# Tuning a Nanobody Against a Tail Tubular Protein

## The starting design and its footprint

The target was a tail tubular protein, from a family that helps build the tails of certain bacterial viruses; the chain used may be only one domain of it. The binder was a nanobody, a single antibody domain that grips with three loops: CDR1, CDR2 and CDR3. The structures and effects described here were computed, not measured; they are plausible, but no experiment has checked them.

Target sequence: MASQVQIAKLALQHLGDRYDISDLSEATVEAEQVNLIFEDTRDWLLRQHPWNFAKKYATPAELTGSGTTAVPGNWERMYLYPPDALRMGGIINPLGDDQPAIKFEVARNASDERVILCSVEDAEIFYTARITDPTDFDPEFTMAFSYALASKMAMPLTGERSIAGDLMAEARNHINSAWETDSNEGVEESAPDADWIRARTGVVTNVNTFTATNT

Starting binder sequence: QVQLQESGGGLVQAGGSLRLSCAASGRTDSIDLMGWFRQAPGKEREFVAAIQWSLGGTKYVDSVKGRFTISRDNSKNTVYLEMNSLKPEDTAVYYCGAMYNNWWYYNRANAYHYWGQGTQVTVSS

In silico complex, binder last:
């Protein structure tokens, strides 16, 4: 749907008619400001909402028993945090979707690697992935993103902090709209989701992963 | 550790209104989402409504859309369920739940990490 320059043009239009670019490589203040914040704003926005287009499944590399890295605490297994993960979602329960959510922890191991700690063998996870190709963005994300960019550029380009607040409020409106319409596009919450996941993975573990609900 | 306390249940005639409250205390800074579920005798706990903690986005089961409104008090870590046009079918124990992570599964009871004790809502015909 959108290109990076088209998203930048939308963001600049939110600031006013006199703000525009034709090319992200041009030597203008507008292009410079967009290039400065584009990737950080994209990744920030991806973390603000469970966007279905950014949901990814993986079977991360197991690090348990690695010679230089002990599994911390009382956890049984350690997995590499995926390099493209912006936010952990959860671990697929191999015993079915009627089971309690699997407990896990994200931490750094002794080798300073980001890891996922749990007790599930051959864990399959889901998470928010970094999505960089604008053609993969859904339309509500693109609109929210254009407003979030405009909000962050408002002060350096216009000097008006009140405009920045208004633009962020518009970004939130689009995020909330997306959540209401598309956030539950996946499988029904009960049995069908578990069947679909099990058919795809084919992995079942014997590790006790049941979560106590007492806090 | 999060503790949830529901209040506001009671007996009401069909067509009437109630407002449920859920006060959260403890380590509330980790909550991503709050939800209301209900359970009639002999039935499974079913989803009613959810609200995103930070951005305020809402979701409802179809049977309550237009009649129920979920909201959050910005100052007090409290979530409300305004229930209007109540029907006998709405009779249940209403539970407040809270979760971190798993936002995709807002309508699954087993995805919630914390629960209150429940408050009874009875709608007489």

Residues are numbered sequentially along each chain. In the starting pose, CDR2 lay against the target's helices, with Leu33 of CDR1, Gln52 and Lys59 all touching the target's Trp179. Asp32 of CDR1 formed a salt bridge with the target's Arg87. CDR3 supplied the aromatic side chains: Trp103 lay near the target's Pro50 and Arg87, while Trp104 and Tyr105 reached its Phe126.

Each variant below was compared with the working design, meaning the best one so far. Its mutations were kept only if the prediction improved.

## CDR3 and CDR1 around Pro50 and Arg87

In CDR3, Trp104Tyr/Arg108His in the binder was predicted to weaken binding to the target. Trp104 had packed against the target's Pro50, Lys55 and Phe126, and its side chain hydrogen-bonded to Asn52 and the backbone of Pro50. Arg108 sat at the margin, near Asp97 and Ser190. The model offered no trustworthy pose for the variant, so its new contacts are unknown. Tyrosine's smaller ring system probably covers less of this surface. The working design stayed as it was.

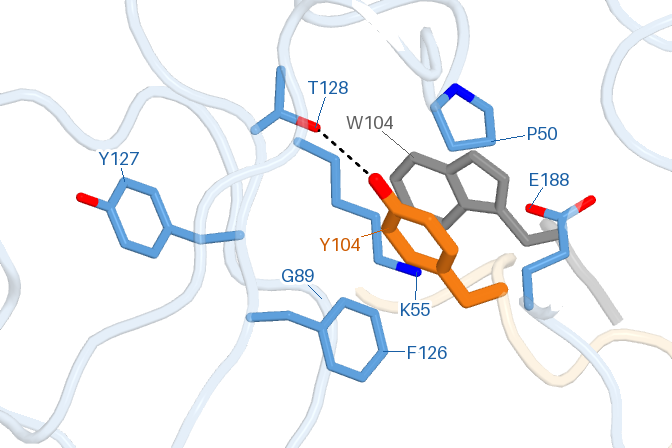
Trp104Tyr near the target's Pro50, Lys55 and Phe126, with the old side chain in gray, the new one in orange and the target's residues in blue. Dashes in these pictures mark polar contacts in a single prediction; some don't hold up in repeat predictions, and the text doesn't count them.

Carrying Asn102His/Tyr114Ser, both in CDR3, the binder was predicted to bind the target more readily. Asn102 had shared a backbone-to-backbone hydrogen bond with the target's Gly89; His102 instead packed against Arg87. Residue 114 had no steady target contact before or after. The pose shifted, bringing Tyr106 against Trp179 while Asn110 lost its packing on Gln99. Histidine's larger side chain may simply offer more contact surface than asparagine's. Both mutations entered the working design.

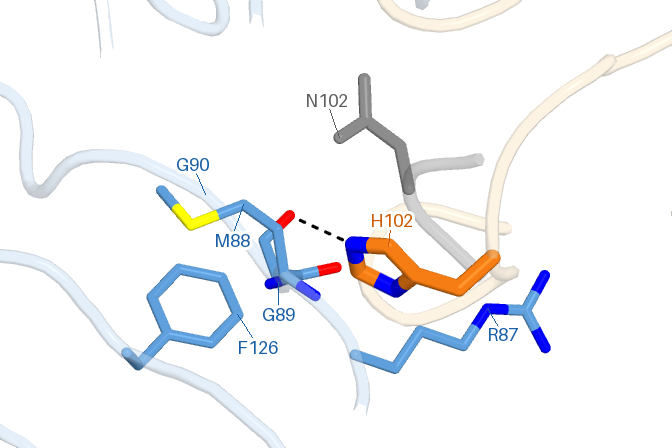
Asn102His near the target's Arg87 and Gly89.

With Asp32Phe/Arg108Thr, in CDR1 and CDR3, the binder appeared in the model to bind the target far less tightly. Asp32 had formed the salt bridge with the target's Arg87, and Arg108 had hovered near the acidic Asp97 and Glu188. No reliable pose emerged for the variant. Phenylalanine carries no charge, so it could not have replaced that salt bridge, a likely part of the loss. Neither mutation was kept.

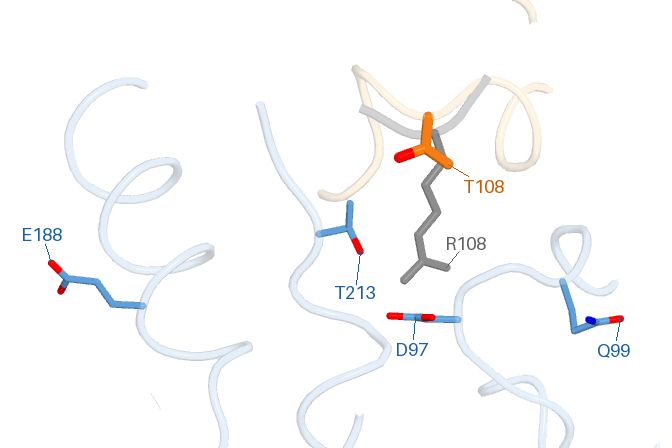
Arg108Thr near the target's Asp97 and Glu188.

## CDR2 and the Trp179 surface

Spanning CDR2 and CDR3, Gln52Arg/His102Ile/Tyr106Phe in the binder was predicted to strengthen binding to the target. Gln52 had hydrogen-bonded to His49 and packed against Trp179; Arg52 did both and added a side-chain hydrogen bond to the backbone of Gln48. His102 had rested on Arg87, whereas Ile102 packed against Pro50 and Trp179, and its backbone hydrogen-bonded to Arg87. Phe106 kept the packing on Trp179.

The pose shifted too: Lys59 gained contact with Glu180, while the Asp32–Arg87 salt bridge, Leu55's contact with Gln48 and Trp103's with His49 were lost. Nonpolar isoleucine plausibly suits proline and tryptophan better than histidine does, but the three mutations cannot be credited separately. All three were carried forward.

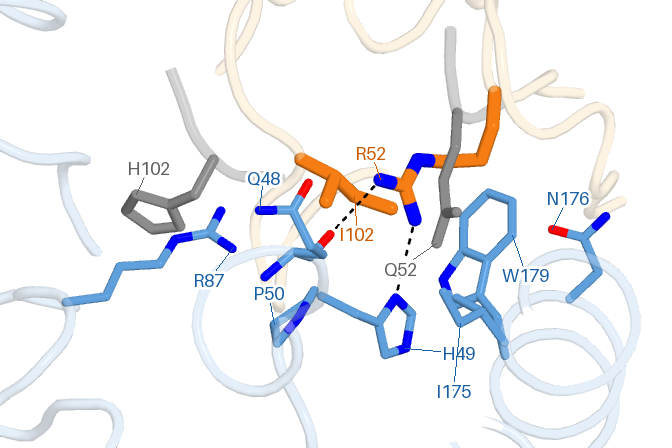
His102Ile and Gln52Arg near the target's Gln48, His49, Pro50 and Trp179.

Carrying Gly57Gln/Asn101Tyr/Arg108His, the first in CDR2 and the others in CDR3, the binder was predicted to bind the target far less readily. The backbone of Gly57 had hydrogen-bonded to the target's Asn176. Asn101 only grazed Arg87, and Arg108 lay loosely among Asp97, Val187, Glu188 and Glu189. The variant's pose could not be trusted. Glycine has no side chain, so glutamine may have crowded a tight spot. The working design was unchanged.

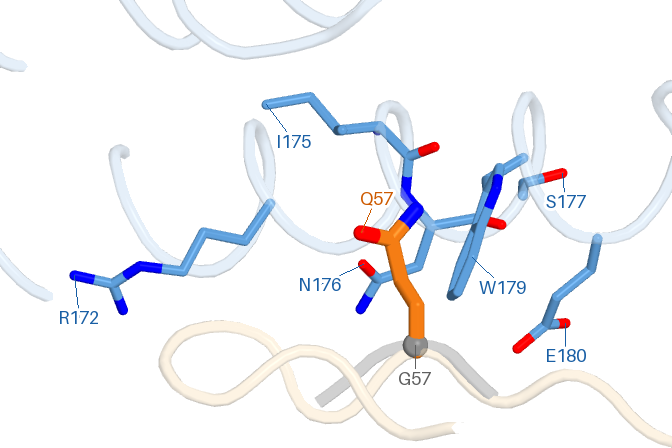
Gly57Gln near the target's Ile175, Asn176 and Trp179.

With Arg52Lys/Tyr100Thr, in CDR2 and CDR3, the binder appeared in the model to bind the target far less tightly. Lys52 still packed against Trp179 but lost Arg52's hydrogen bonds to His49 and the backbone of Gln48. Residue 100 made no steady contact either way. In the shifted pose, Ile102 lost its contacts with Pro50, Trp179 and Arg87. The Asp32–Arg87 salt bridge returned, Trp103 regained His49 and Trp104 reached Gly89, yet the prediction still fell. Lysine keeps the positive charge but has less hydrogen-bonding capacity than arginine, which may explain part of this. Arg52 and Tyr100 remained.

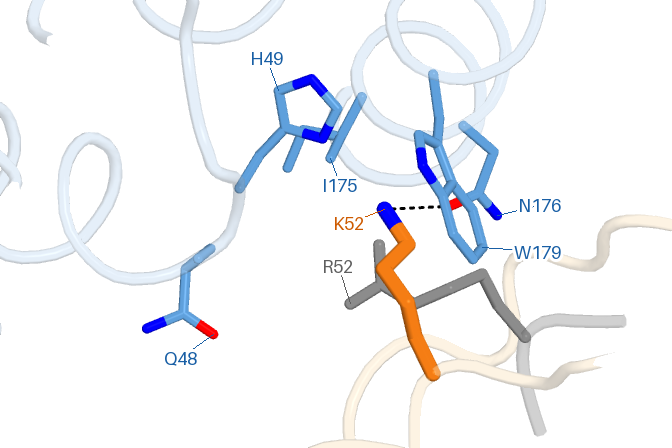
Arg52Lys near the target's Gln48, His49 and Trp179.

## The CDR3 aromatics and their neighbors

In CDR3, Asn101Lys/Trp104Tyr in the binder was predicted to weaken binding to the target greatly. Tyr104 still packed against Pro50, Lys55 and Phe126 but lost Trp104's hydrogen bonds to Asn52 and the Pro50 backbone. Lys101 loosely touched Arg87, as Asn101 had, along with Thr213 and Asn214. Elsewhere, Leu55 lost its packing on Ile175. The missing hydrogen bonds are one probable cost, though Lys101 may have added its own. Neither mutation was adopted.

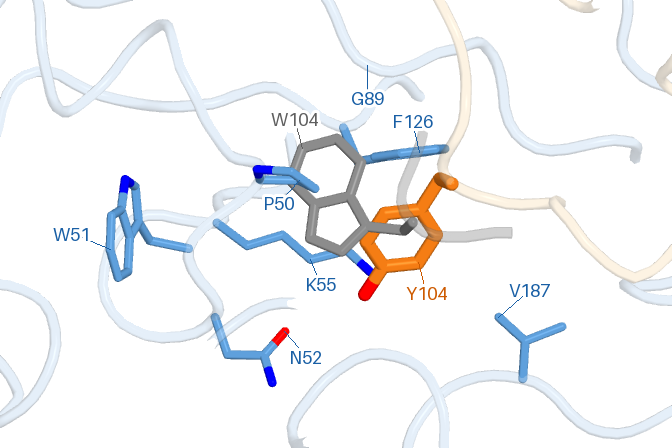
Trp104Tyr near the target's Pro50, Asn52, Lys55 and Phe126.

Carrying Ala50Tyr/Asn101Lys/Tyr105Asp, in CDR2 and CDR3, the binder was predicted to bind the target far less readily. Tyr105 had packed against Phe126, Val187, Glu188 and Glu189, and its side chain hydrogen-bonded to the backbones of both glutamates. Ala50 had made slight contact with Trp179, and Asn101 with Arg87. The model could not place the variant dependably. An aspartate beside two glutamates would probably be repelled. The earlier residues stayed.

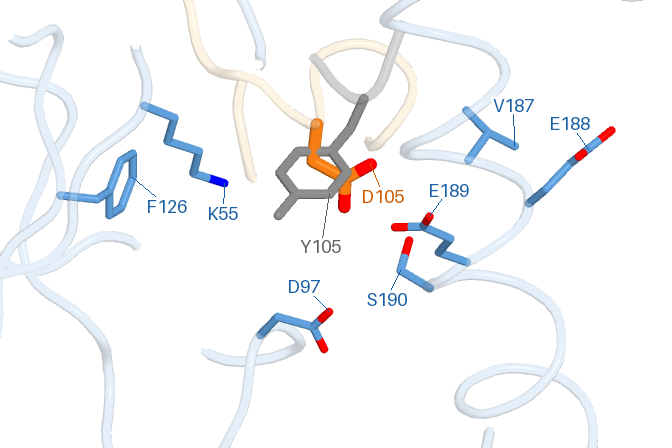
Tyr105Asp near the target's Phe126, Glu188 and Glu189.

With Leu33Met/Thr58Ser/Tyr105Gln, one mutation in each loop, the binder appeared in the model to bind the target far less tightly. Leu33 had packed against Trp179, the backbone of Thr58 had hydrogen-bonded to Glu180, and Tyr105 had held the contacts just described. Again the pose was unreliable. Glutamine has no aromatic ring to set against Phe126, a plausible weakness, but the other two mutations may also have mattered. None was retained.

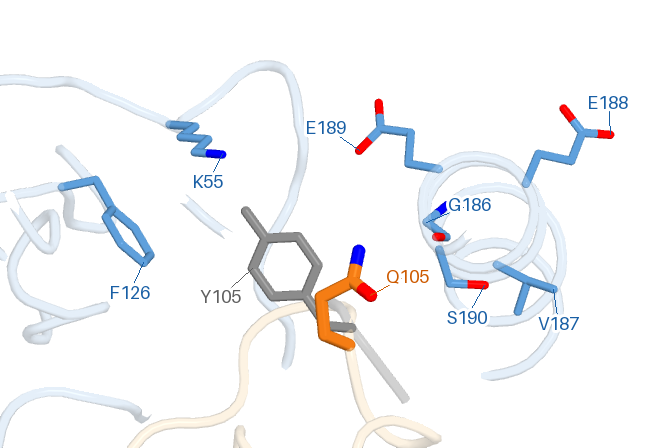
Tyr105Gln near the target's Phe126, Glu188 and Glu189.

## From His49 to Gly89

In CDR2, Arg52Lys/Gly56Asn in the binder was predicted to weaken binding to the target greatly. This time Lys52 kept the hydrogen bond to His49 and the packing on Trp179, losing only the bond to the Gln48 backbone. Gly56 had brushed Asn176; Asn56 had no steady contact. Leu55 exchanged its contacts with Ile175 and Asn176 for ones with Gln48 and Arg172, and the backbone of Ile102 lost its bond to Arg87, although the Asp32 salt bridge reappeared. Lysine's poorer hydrogen bonding may again have contributed. The working design kept Arg52 and Gly56.

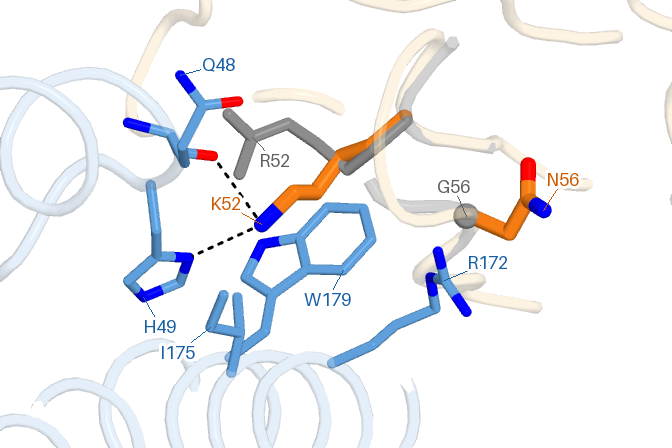
Arg52Lys and Gly56Asn near the target's Gln48, His49 and Trp179.

Carrying Trp103Thr alone, in CDR3, the binder was predicted to bind the target more readily. Trp103 had packed against Ala191 of the target; Thr103 settled against Gly89 instead. The pose shifted, and the neighboring Trp104 gained contact with Trp51. The smaller side chain may have given Trp104 room to settle. As the only mutation, it accounts for the whole predicted gain, and Thr103 joined the working design.

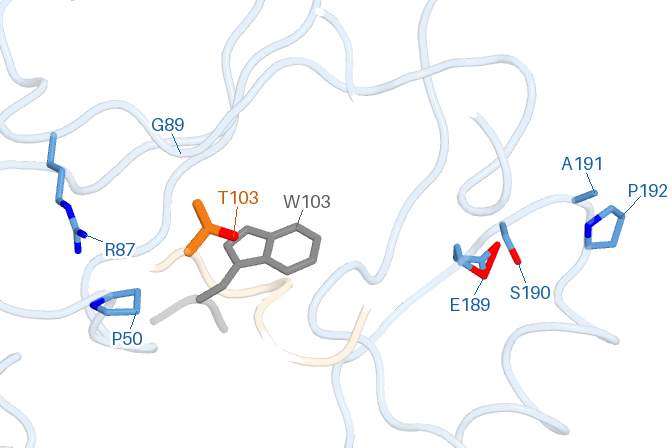
Trp103Thr near the target's Gly89 and Ala191.

With Arg52Tyr/Tyr105Lys, in CDR2 and CDR3, the binder appeared in the model to bind the target far less tightly. Arg52 had held the Gln48 backbone, His49 and Trp179, while Tyr105 packed against Phe126. No dependable pose was found for the replacements. Tyrosine has less hydrogen-bonding capacity than arginine, which could account for some of the loss. Both original residues stayed.

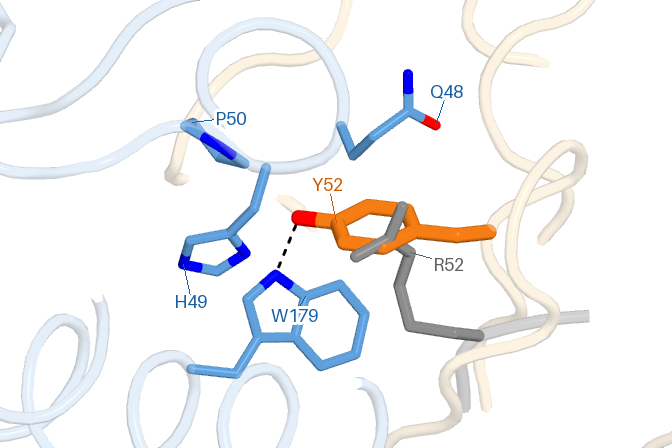
Arg52Tyr near the target's Gln48, His49 and Trp179.

## Both loops along the helices

In CDR2 and CDR3, Gly56Ser/Phe106Ser in the binder was predicted to weaken binding to the target greatly. Ser106 still met Trp179, and Ser56 brushed Asn176 much as Gly56 had. Arg52 lost its hydrogen bond to His49 and Leu55 its packing on Ile175, while Trp104 gained contact with Asn52 and Tyr105 hydrogen-bonded to Lys55. Small, polar serine probably covers Trp179 less well than phenylalanine. Neither serine was kept.

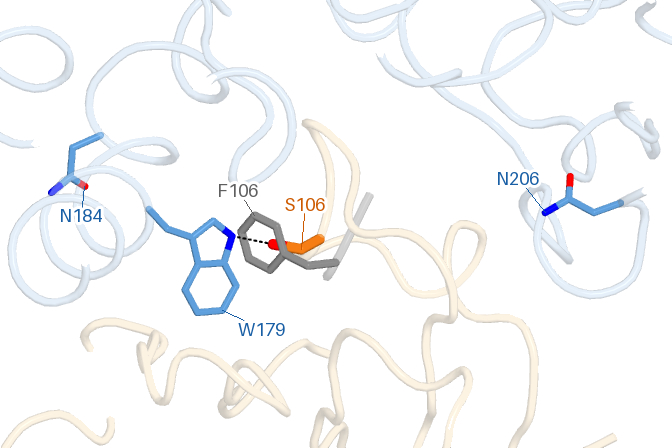
Phe106Ser near the target's Trp179 and Asn184.

Carrying Leu55Val/Thr103Asp, in CDR2 and CDR3, the binder was predicted to bind the target far less readily. Leu55 had packed against Ile175, with its backbone hydrogen-bonded to Asn176; Val55 only packed against Asn176. Thr103 had rested on Gly89, whereas Asp103 lightly touched Pro50 and Arg87. Trp104 lost Trp51, though Tyr105 gained a hydrogen bond to Lys55. Valine is shorter than leucine and may not have filled the space by Ile175. The working design did not change.

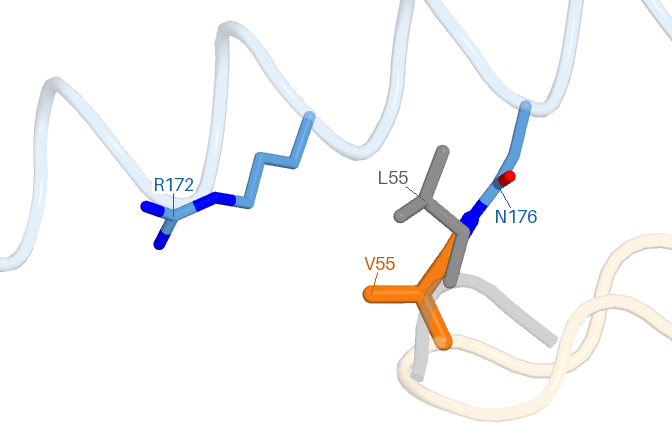
Leu55Val near the target's Arg172 and Asn176.

With Arg52Ser/Gly57Phe/Thr103Tyr, across CDR2 and CDR3, the binder appeared in the model to bind the target far less tightly. Ser52 made no steady contact. Phe57 packed against Ile175, Asn176 and Trp179, and Tyr103 against Pro50 and Trp179. Yet the backbone bonds from residues 55 and 57 to Asn176 disappeared, as did Lys59's side-chain bonds to the backbones of Trp179 and Asp182. New contacts with the target's Asp98, Phe104 and Ser183 did not compensate. Serine is probably too short to replace Arg52. All three mutations were dropped.

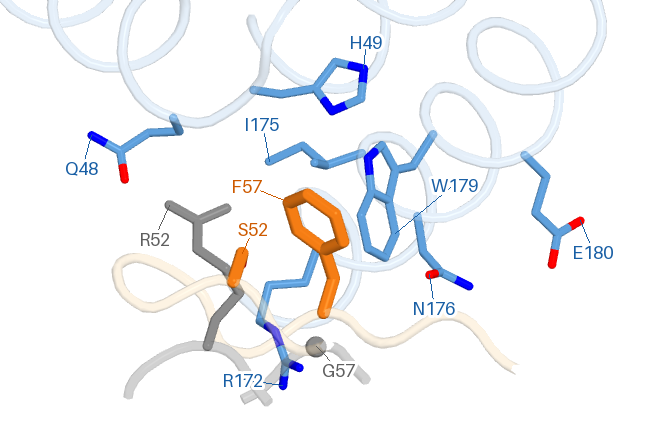
Gly57Phe and Arg52Ser near the target's Gln48, His49, Asn176 and Trp179.

## The edge by Phe126 and the CDR2 strand

In CDR2 and CDR3, Leu55Pro/Thr58Ser/Tyr105His in the binder was predicted to weaken binding to the target greatly. Leu55 had joined Ile175 and Asn176, Thr58 had lightly met Trp179 and Glu180, and Tyr105 had packed against Phe126. The variant had no credible pose. Proline restricts the backbone and limits its hydrogen bonding, so the link to Asn176 may have suffered. Nothing was carried forward.

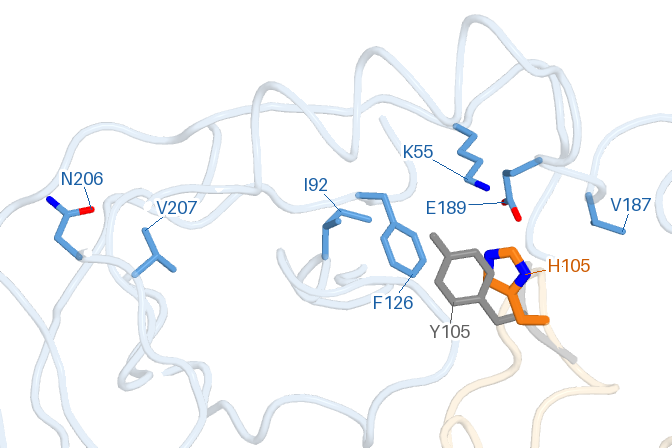
Tyr105His near the target's Lys55 and Phe126.

Carrying Tyr100Glu/Ala111Tyr, both in CDR3, the binder was predicted to bind the target more readily. Ala111 had made no steady contact; Tyr111 packed against Ala101 and Phe126. Residue 100 remained without one. Trp104 also gained packing on Asn52 and a side-chain hydrogen bond to the Trp51 backbone, while Tyr105 hydrogen-bonded to Lys55. The added aromatic surface beside Phe126 is a likely contributor, though Glu100's share is unknown. Both mutations were kept.

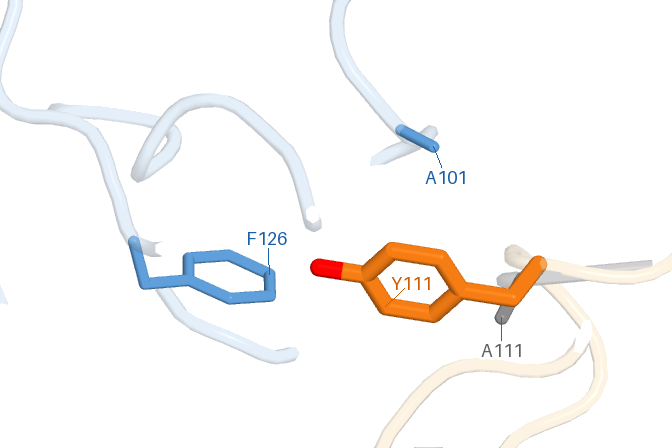
Ala111Tyr near the target's Ala101 and Phe126.

With Arg52Thr/Thr58Tyr, both in CDR2, the binder appeared in the model to bind the target far less tightly. Thr52 still packed against Trp179 but lost the hydrogen bonds to His49 and the Gln48 backbone. Thr58 had hydrogen-bonded to Glu180; Tyr58 turned to Asn176 instead. Leu55 and Gly57 lost their backbone bonds to Asn176, and Lys59 its bond to the Trp179 backbone, despite new contacts with Trp44 and Gln48. Shorter, uncharged threonine probably cannot do arginine's work here. The working design stood.

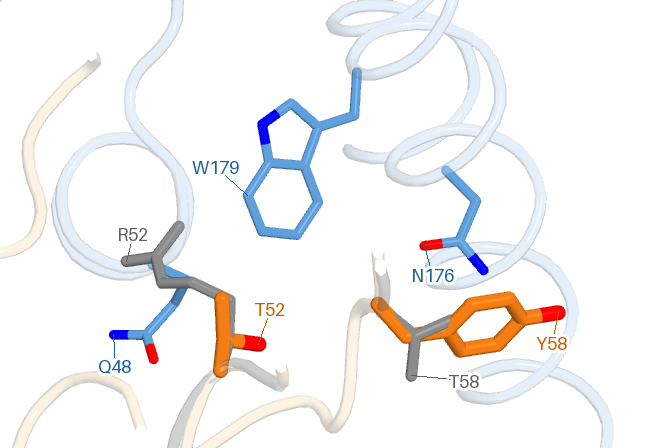
Arg52Thr and Thr58Tyr near the target's Gln48, Asn176 and Trp179.

## The whole interface

The best design overall was therefore the one that gained Tyr100Glu/Ala111Tyr. It also carried Gln52Arg, Asn102Ile, Trp103Thr, Tyr106Phe and Tyr114Ser, and was predicted to bind far more strongly than the starting design.

Final binder sequence: QVQLQESGGGLVQAGGSLRLSCAASGRTDSIDLMGWFRQAPGKEREFVAAIRWSLGGTKYVDSVKGRFTISRDNSKNTVYLEMNSLKPEDTAVYYCGAMENITWYFNRANYYHSWGQGTQVTVSS

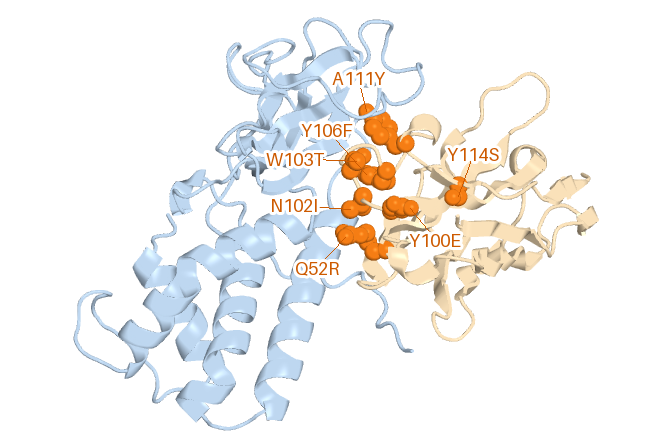
The whole final complex, with the target in pale blue, the binder in pale orange and the side chains that differ from the start as orange spheres.

## What this target wants from a binder

The predictions favor a long, hydrogen-bonding, positively charged side chain at position 52, facing Gln48, His49 and Trp179. Lysine, tyrosine, serine and threonine all fared far worse there, though always alongside other mutations. Around it, they favor leucine at 55, a bare glycine at 57 and threonine at 58, which keep CDR2 close to Ile175, Asn176 and Glu180.

In CDR3, they favor tryptophan at 104 and tyrosine at 105, against Pro50, Lys55 and Phe126. Every replacement tried at either position lost, again in combination. Isoleucine at 102, phenylalanine at 106 and tyrosine at 111 add nonpolar or aromatic surface. Threonine at 103 has the clearest support, because it was tested alone.

Asp32 is best kept, but its salt bridge with Arg87 is not enough by itself, since it also formed in variants predicted to bind poorly. The predictions also advise against an acidic side chain at 105, near Glu188 and Glu189, bulk at 57, and proline at 55.